# Fitting a minibinder to a DUF2284 domain-containing protein

This site on a DUF2284 domain-containing protein from Eubacteriales mixes greasy side chains with acidic groups and polar backbone, much of it in loops. A binder must cover the nonpolar surface while compensating polar groups for the water they lose.

Target sequence: MESLDTIFELCKEAGVHEQAVIPVEKIKFSDEVRHLCEVNYCGSYGKTWACPPGVGSVEECREKCMAFTQVYIFTTWHPLEDSLDLDGMQEGKAAHEEVCARVRKIFEENFAETLVLTSEGCGNCQTCTYPDAPCRFPDRMCPSVESYGIFVNEEAAEAGIHYINGANTVTYFGNVFF

Starting 66-residue minibinder: HWYTKDLGGNRVKVLVEIDGRIPREYFIIFENDKWYLYDINGELVKIFDTSEEVMDYVDEVVEELQ

A model of the two together, with the target as the first chain:
Amino acid sequence: MESLDTIFELCKEAGVHEQAVIPVEKIKFSDEVRHLCEVNYCGSYGKTWACPPGVGSVEECREKCMAFTQVYIFTTWHPLEDSLDLDGMQEGKAAHEEVCARVRKIFEENFAETLVLTSEGCGNCQTCTYPDAPCRFPDRMCPSVESYGIFVNEEAAEAGIHYINGANTVTYFGNVFF
Amino acid sequence: HWYTKDLGGNRVKVLVEIDGRIPREYFIIFENDKWYLYDINGELVKIFDTSEEVMDYVDEVVEELQ
Repeated sequence: MESLDTIFELCKEAGVHEQAVIPVEKIKFSDEVRHLCEVNYCGSYGKTWACPPGVGSVEECREKCMAFTQVYIFTTWHPLEDSLDLDGMQEGKAAHEEVCARVRKIFEENFAETLVLTSEGCGNCQTCTYPDAPCRFPDRMCPSVESYGIFVNEEAAEAGIHYINGANTVTYFGNVFF
Repeated sequence: HWYTKDLGGNRVKVLVEIDGRIPREYFIIFENDKWYLYDINGELVKIFDTSEEVMDYVDEVVEELQ
């Protein structure tokens, strides 16, 4: 539909800080990353369809990603009052989720099939239906890059984009496979 | 220098960078109006009343490692 250059322009207008496209085979999947989710490092394990175990095994997640040929890796950047500004992080995360929604729409308008991964997983519901009922919004459910077992710092290095953008800032990542 | 990554749920990872390397990492939880600092092994290092105290502690770690 549109060229990648045009898509990059639209995503920058949508709020993306840095962006790149790399071949899917450059993405590395690791049981170590999944293990951090399993020890409930972020507090979300076993609580949503977008997190382990509901999201599936690392191999199942890898297979879903390998159905595509390219991955669009993007970041959003947000200033903080200080490096432990939890309220600023919450505001930045919310802004990141709005950017993710705009990026998802841009890619869905240009590609028949896409897979979208966010930072820290799905935040669409106050309380997830997992495990008692199917996801309320399966077309909007977005697993996290980390829940898929993907090394975010390594994908950033491979893409030539910054994992960290300085003190008193926070950076969030998203992926779109296409 | 040192930087943070938001882990969600009032949890923060701290990365201490010296000369392009990360010789020290911490994990912080804010809970019950207290700041809990854990090392990479999950062992509690210290509990602080304010975020300023945490940042001062980490600043001192950076100075010691330089």

All structures here are computed, and every gain, loss or tie is an estimate rather than a measurement. Each variant is built on and compared with the baseline, the best design so far, and only improvements carry forward.

## 1. G9R

What happens when G9R puts a long, charged side chain in a binder loop?

Predicted binding is improved, and this variant becomes the baseline. Gly9 has no steady target contact, whereas Arg9 hydrogen-bonds to target Ser44. Arginine's reach probably lets the loop engage polar groups that glycine cannot.

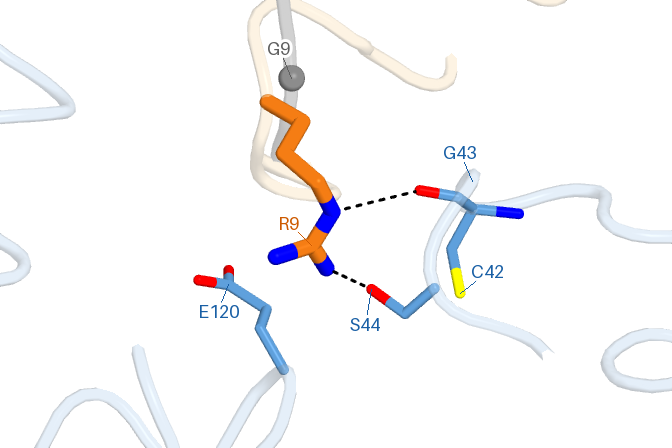
G9R near target Cys42, Gly43, Ser44 and Glu120, with the old residue gray, the new orange and the target's blue. These views use one predicted model apiece and draw its polar contacts as dashes; the text follows the consensus of the predictions, so the two can differ.

## 2. K13R/I28F

How does the binder respond to K13R/I28F, in strands 2 and 3?

The variant scores far below the baseline. Arg13 hydrogen-bonds to target Tyr163, which lysine only grazes, and binder Asp39 gains a backbone hydrogen bond to target Tyr41. However, Phe28 loses isoleucine's packing against target Leu84. That loss may outweigh the new bonds, though the changes are not separated.

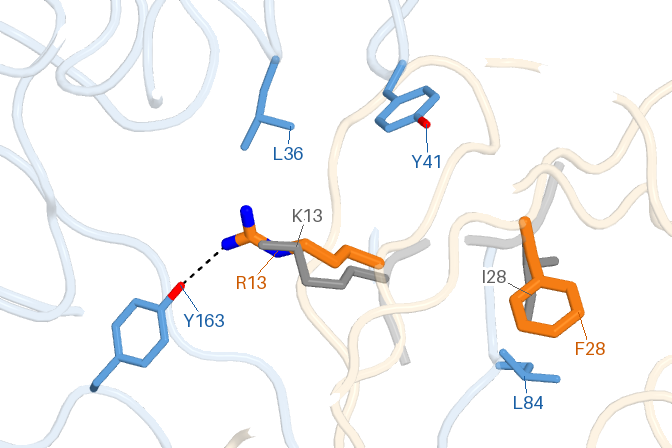
K13R/I28F with target Leu36, Tyr41, Leu84 and Tyr163.

## 3. G8Y/S51W

What follows when G8Y/S51W adds aromatic rings to strand 1 and helix 1?

The pair is expected to reduce affinity sharply. In the baseline, Gly8 brushes target Cys42 and Glu120, and Ser51 rests against target Leu84. The variant cannot be placed reliably on the target, so crowding by either ring is only a conjecture.

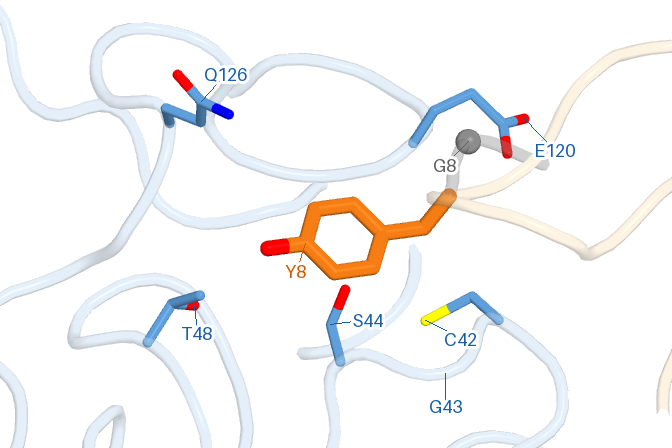
G8Y with target Cys42, Gly43, Ser44 and Glu120.

## 4. D6I/W35L

How does D6I/W35L fare, with aliphatic side chains in strands 1 and 4?

It is predicted to be strongly deleterious. Binder Asp6 touches target Met89 and hydrogen-bonds to target Tyr172, while binder Trp35 spans target Leu84 and Leu86. Isoleucine's side chain cannot hydrogen-bond and leucine covers less than tryptophan, but without a dependable model of this complex the cause stays open.

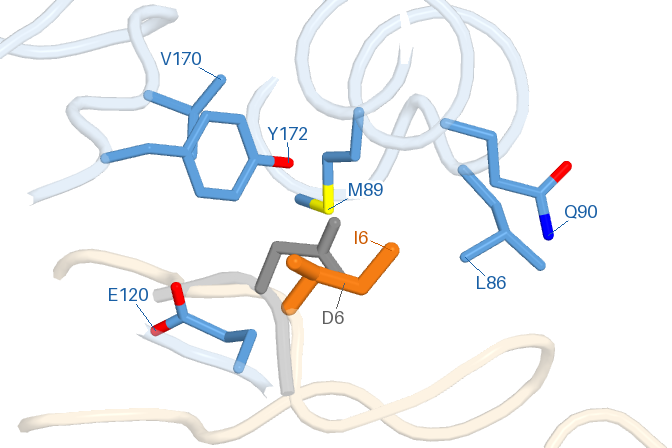
D6I with target Leu86, Met89, Glu120 and Tyr172.

## 5. D6S/F27Y

What is the effect of D6S/F27Y, which brings hydroxyls to strands 1 and 3?

This variant scores above the baseline and replaces it. Ser6 still lies against target Met89 and Tyr172. It gives up aspartate's hydrogen bond to Tyr172 but forms one with target Glu120, where two negative charges previously sat close together.

Tyr27 packs against target Tyr41 as phenylalanine does, and binder Arg9 now meets target Gln90. Relief of charge repulsion is a plausible explanation, although neither change is tested alone.

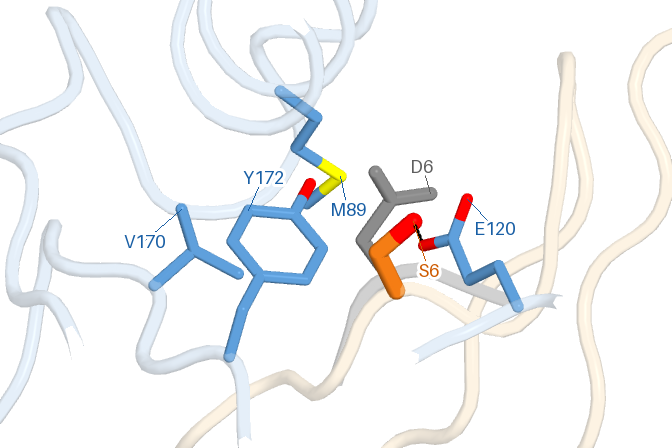
D6S with target Met89, Glu120, Val170 and Tyr172.

## 6. S51Y

What does S51Y do in helix 1?

Predicted binding is greatly reduced. Tyr51 contacts target Leu84 just as serine does, while binder Arg9 shifts from target Gln90 to Gly43 and Ser44. These contacts do not clearly explain the drop, though a rigid ring may fit poorly here.

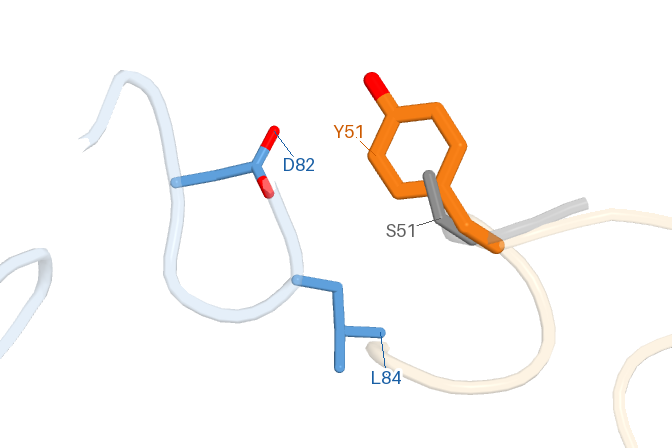
S51Y beside target Asp82 and Leu84.

## 7. E43N/S51K

How does E43N/S51K, removing a loop acid and adding a base to helix 1, compare?

It is predicted to be neutral, so the baseline stays. Binder position 43 has no stable target contact either way. Lys51 keeps the contact with target Leu84 and forms a salt bridge to target Asp82, while binder Trp2 and Val12 also reach Leu84. The cost of desolvating the charges may cancel their attraction.

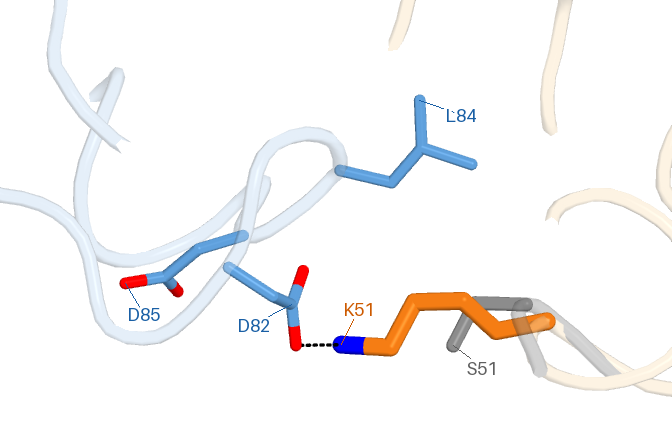
S51K with target Asp82, Leu84 and Asp85.

## 8. I28N

What happens when I28N makes a strand 3 position polar?

The change is expected to reduce affinity greatly. Ile28 packs against target Leu84, but Asn28 scarcely reaches it. Binder Val12 gains contact with Leu84, and binder Arg9 loses target Gln90. An amide is probably a poor partner for leucine, and this single change shows that position 28 matters in its own right.

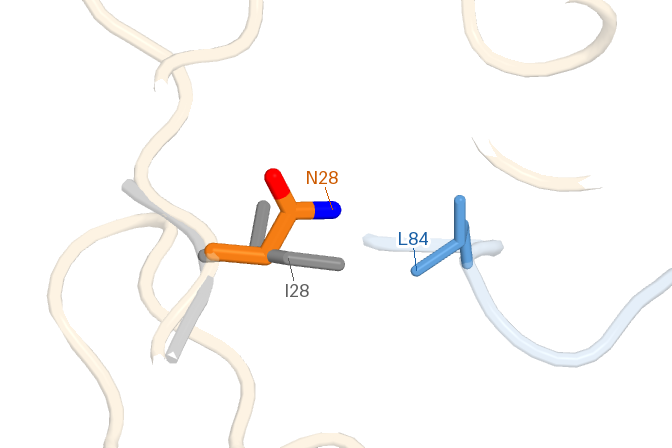
I28N beside target Leu84.

## 9. I28V/V54A

How does trimming side chains in strand 3 and helix 1 with I28V/V54A turn out?

The variant scores below the baseline. Both original residues nestle against target Leu84, and both replacements only skim it, although binder Val12 picks up a contact there. Being nonpolar seems insufficient without the size to fill the space around this leucine.

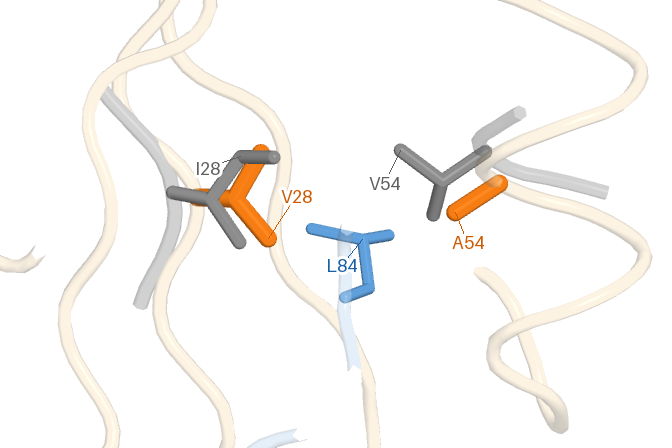
I28V/V54A around target Leu84.

## 10. V45I

What comes of adding one carbon in strand 5 with V45I?

Predicted binding is essentially unchanged. Neither valine nor isoleucine makes lasting contact with the target, which likely explains why this conservative change is tolerated.

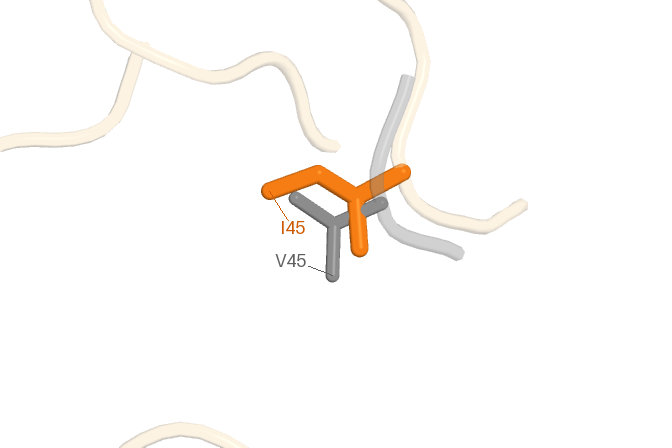
V45I, with no target residue near enough to draw.

## 11. S51K

How does S51K in helix 1 behave on its own?

It scores about level with the baseline and is not kept. Lys51 again adds a salt bridge to target Asp82 while retaining serine's contact with target Leu84, which binder Trp2 and Val12 also reach. The earlier tie therefore does not seem to arise from E43N masking a benefit.

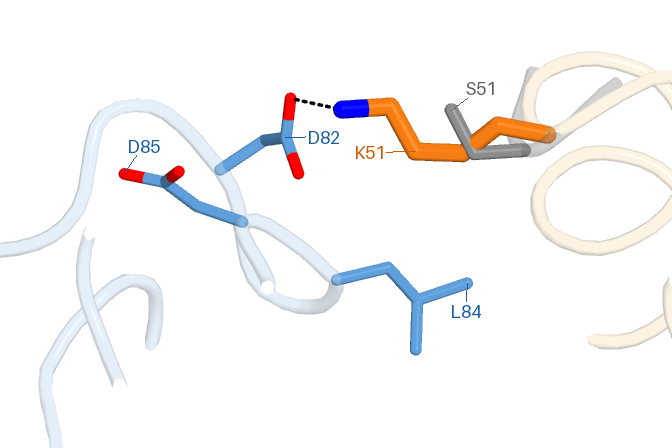
S51K near target Asp82, Leu84 and Asp85.

## 12. S6Y/R11I

What does S6Y/R11I do across strands 1 and 2?

Predicted binding falls steeply. Tyr6 adds contacts with target Leu86 and Gln90, hydrogen-bonding to the latter, but loses serine's bond to target Glu120. Ile11 still touches target Tyr41 and Cys42, yet lacks arginine's Gly43 contact and its hydrogen bond to the Tyr41 backbone.

Nearby, binder Arg9 rearranges and binder Leu7 leaves target Cys42. The new contacts apparently cannot replace the old, though either change could be responsible.

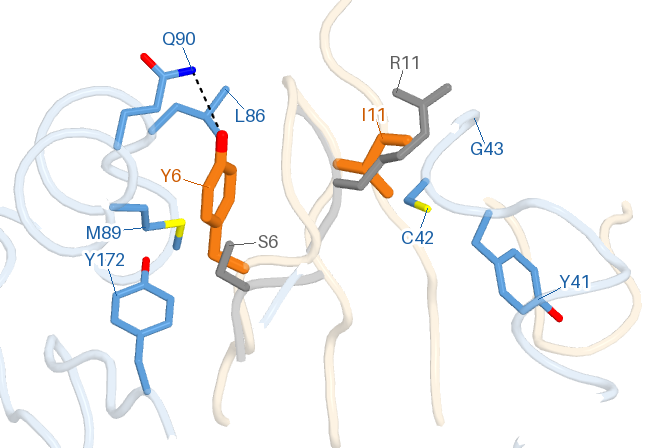
S6Y/R11I with target Tyr41, Cys42, Leu86, Met89, Gln90 and Tyr172.

## 13. V16I/F30Y

Where does V16I/F30Y, in strands 2 and 3, leave the design?

It scores about the same as the baseline. Binder position 16 stays off the interface, and Tyr30 lies against target Leu86 as phenylalanine does. Keeping the ring probably preserves the packing that matters.

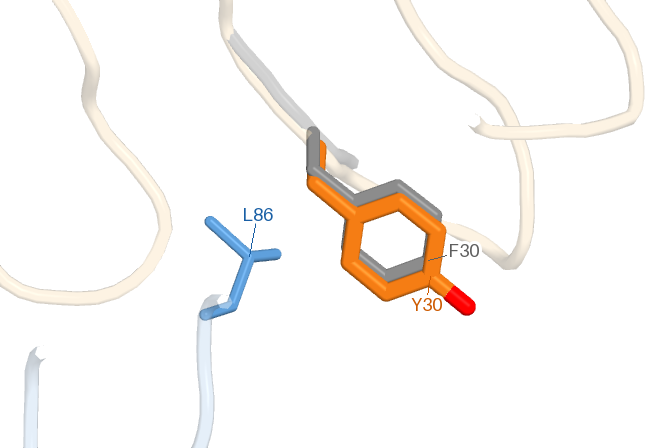
F30Y beside target Leu86.

## 14. Y3L/K5Y

What results from changing strand 1 twice with Y3L/K5Y?

A large loss of affinity is predicted. Binder Tyr3 normally covers target Ile164, Gly166 and Ala167, while binder Lys5 hydrogen-bonds to the backbone of target Tyr163 and Thr171. The variant yields no trustworthy binding geometry. One or both original residues may anchor the strand.

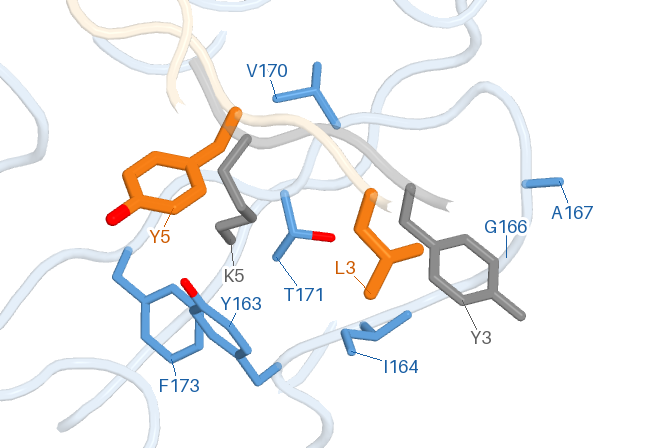
Y3L/K5Y with target Tyr163, Ile164, Gly166, Ala167 and Thr171.

## 15. Y27H

How does exchanging rings in strand 3 with Y27H play out?

The change is predicted to be deleterious. His27 keeps tyrosine's contact with target Tyr41 and adds a hydrogen bond to its backbone. Binder Leu7 and Lys13 also meet that residue, but binder Asn10 loses target Leu86. A larger, less polar ring, as in phenylalanine or tyrosine, may suit this spot better.

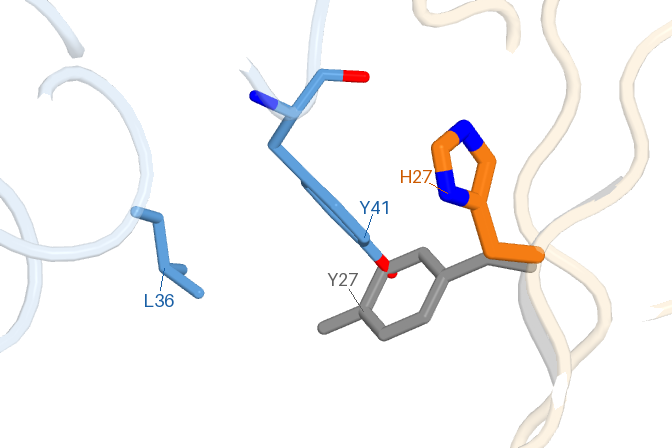
Y27H with target Leu36 and Tyr41.

## 16. R9G/N10G

What happens when R9G/N10G puts glycines in the loop after strand 1?

This variant scores far below the baseline. Position 9 loses its contact with target Gln90, and position 10 now only grazes target Leu86, although binder Leu7 gains target Tyr41. Lost packing and a floppier loop may both contribute, consistent with the earlier gain from G9R.

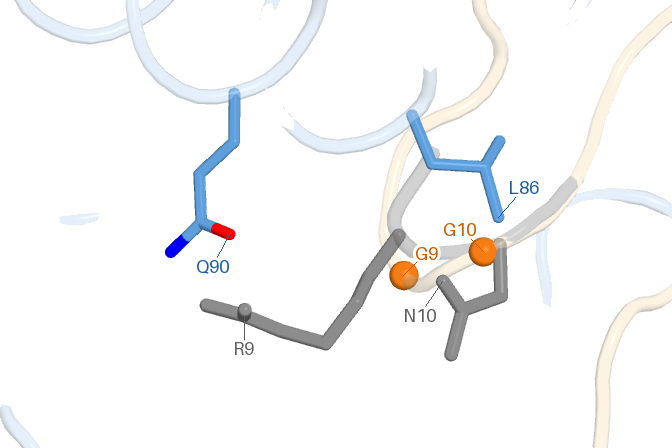
R9G/N10G with target Leu86 and Gln90.

## 17. N41Y

What does a ring in another binder loop, from N41Y, contribute?

Its predicted effect is neutral. Whether asparagine or tyrosine, binder residue 41 makes only glancing contact with the target's own Tyr41, so the ring seems to add little useful packing.

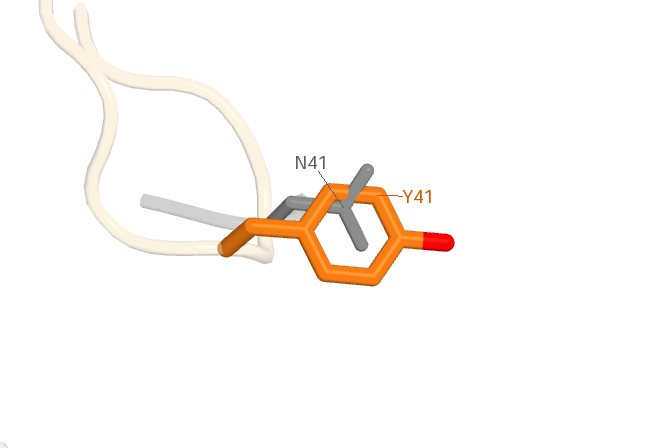
N41Y in the binder, with no target residue close enough to show.

## 18. F30Y

How does F30Y in strand 3 fare alone?

Predicted binding is about unchanged, and Phe30 stays. Both rings rest against target Leu86, suggesting that the hydroxyl neither helps nor interferes.

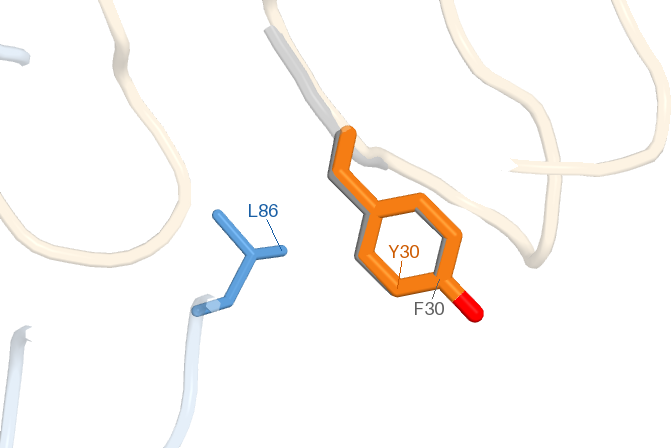
F30Y next to target Leu86.

## The final design

The best design is variant 5, which carries D6S/G9R/F27Y. It scores far above the starting design, and its interface is predicted with confidence.

Final sequence: HWYTKSLGRNRVKVLVEIDGRIPREYYIIFENDKWYLYDINGELVKIFDTSEEVMDYVDEVVEELQ

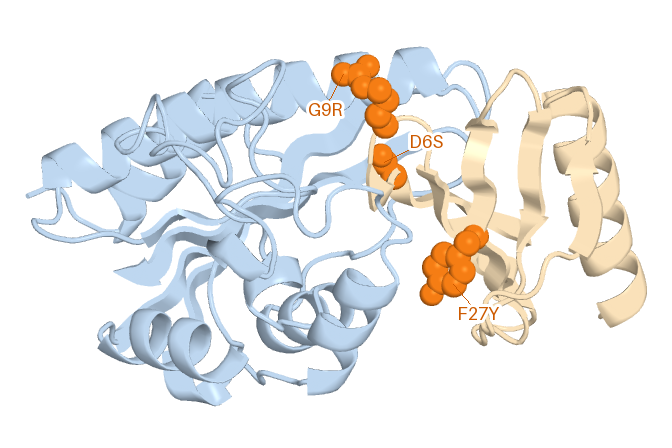
The final complex, with the target pale blue, the binder pale orange and the D6S/G9R/F27Y side chains as orange spheres.

## What this target wants

The predictions favor a fitted, largely nonpolar surface around target Leu84 and Leu86, built from binder Ile28, Trp35, Val54, Met55 and phenylalanine or tyrosine at 30. Binder position 51 accepts serine or lysine.

Along binder strand 1, they favor keeping Tyr3 for packing, Lys5 for hydrogen bonds to the target backbone, and a small, uncharged hydrogen-bond donor at 6 facing target Glu120. Binder Arg9 and Asn10 give the loop its reach, while Arg11 and Tyr27 engage target Tyr41. Several of these preferences rest only on paired changes.

The predictions disfavor replacing Ile28, shrinking the side chains around target Leu84, placing a bulky ring at binder position 51 or histidine at 27, and stripping the loop to glycines. An extra hydrogen bond or salt bridge does not by itself ensure better predicted binding.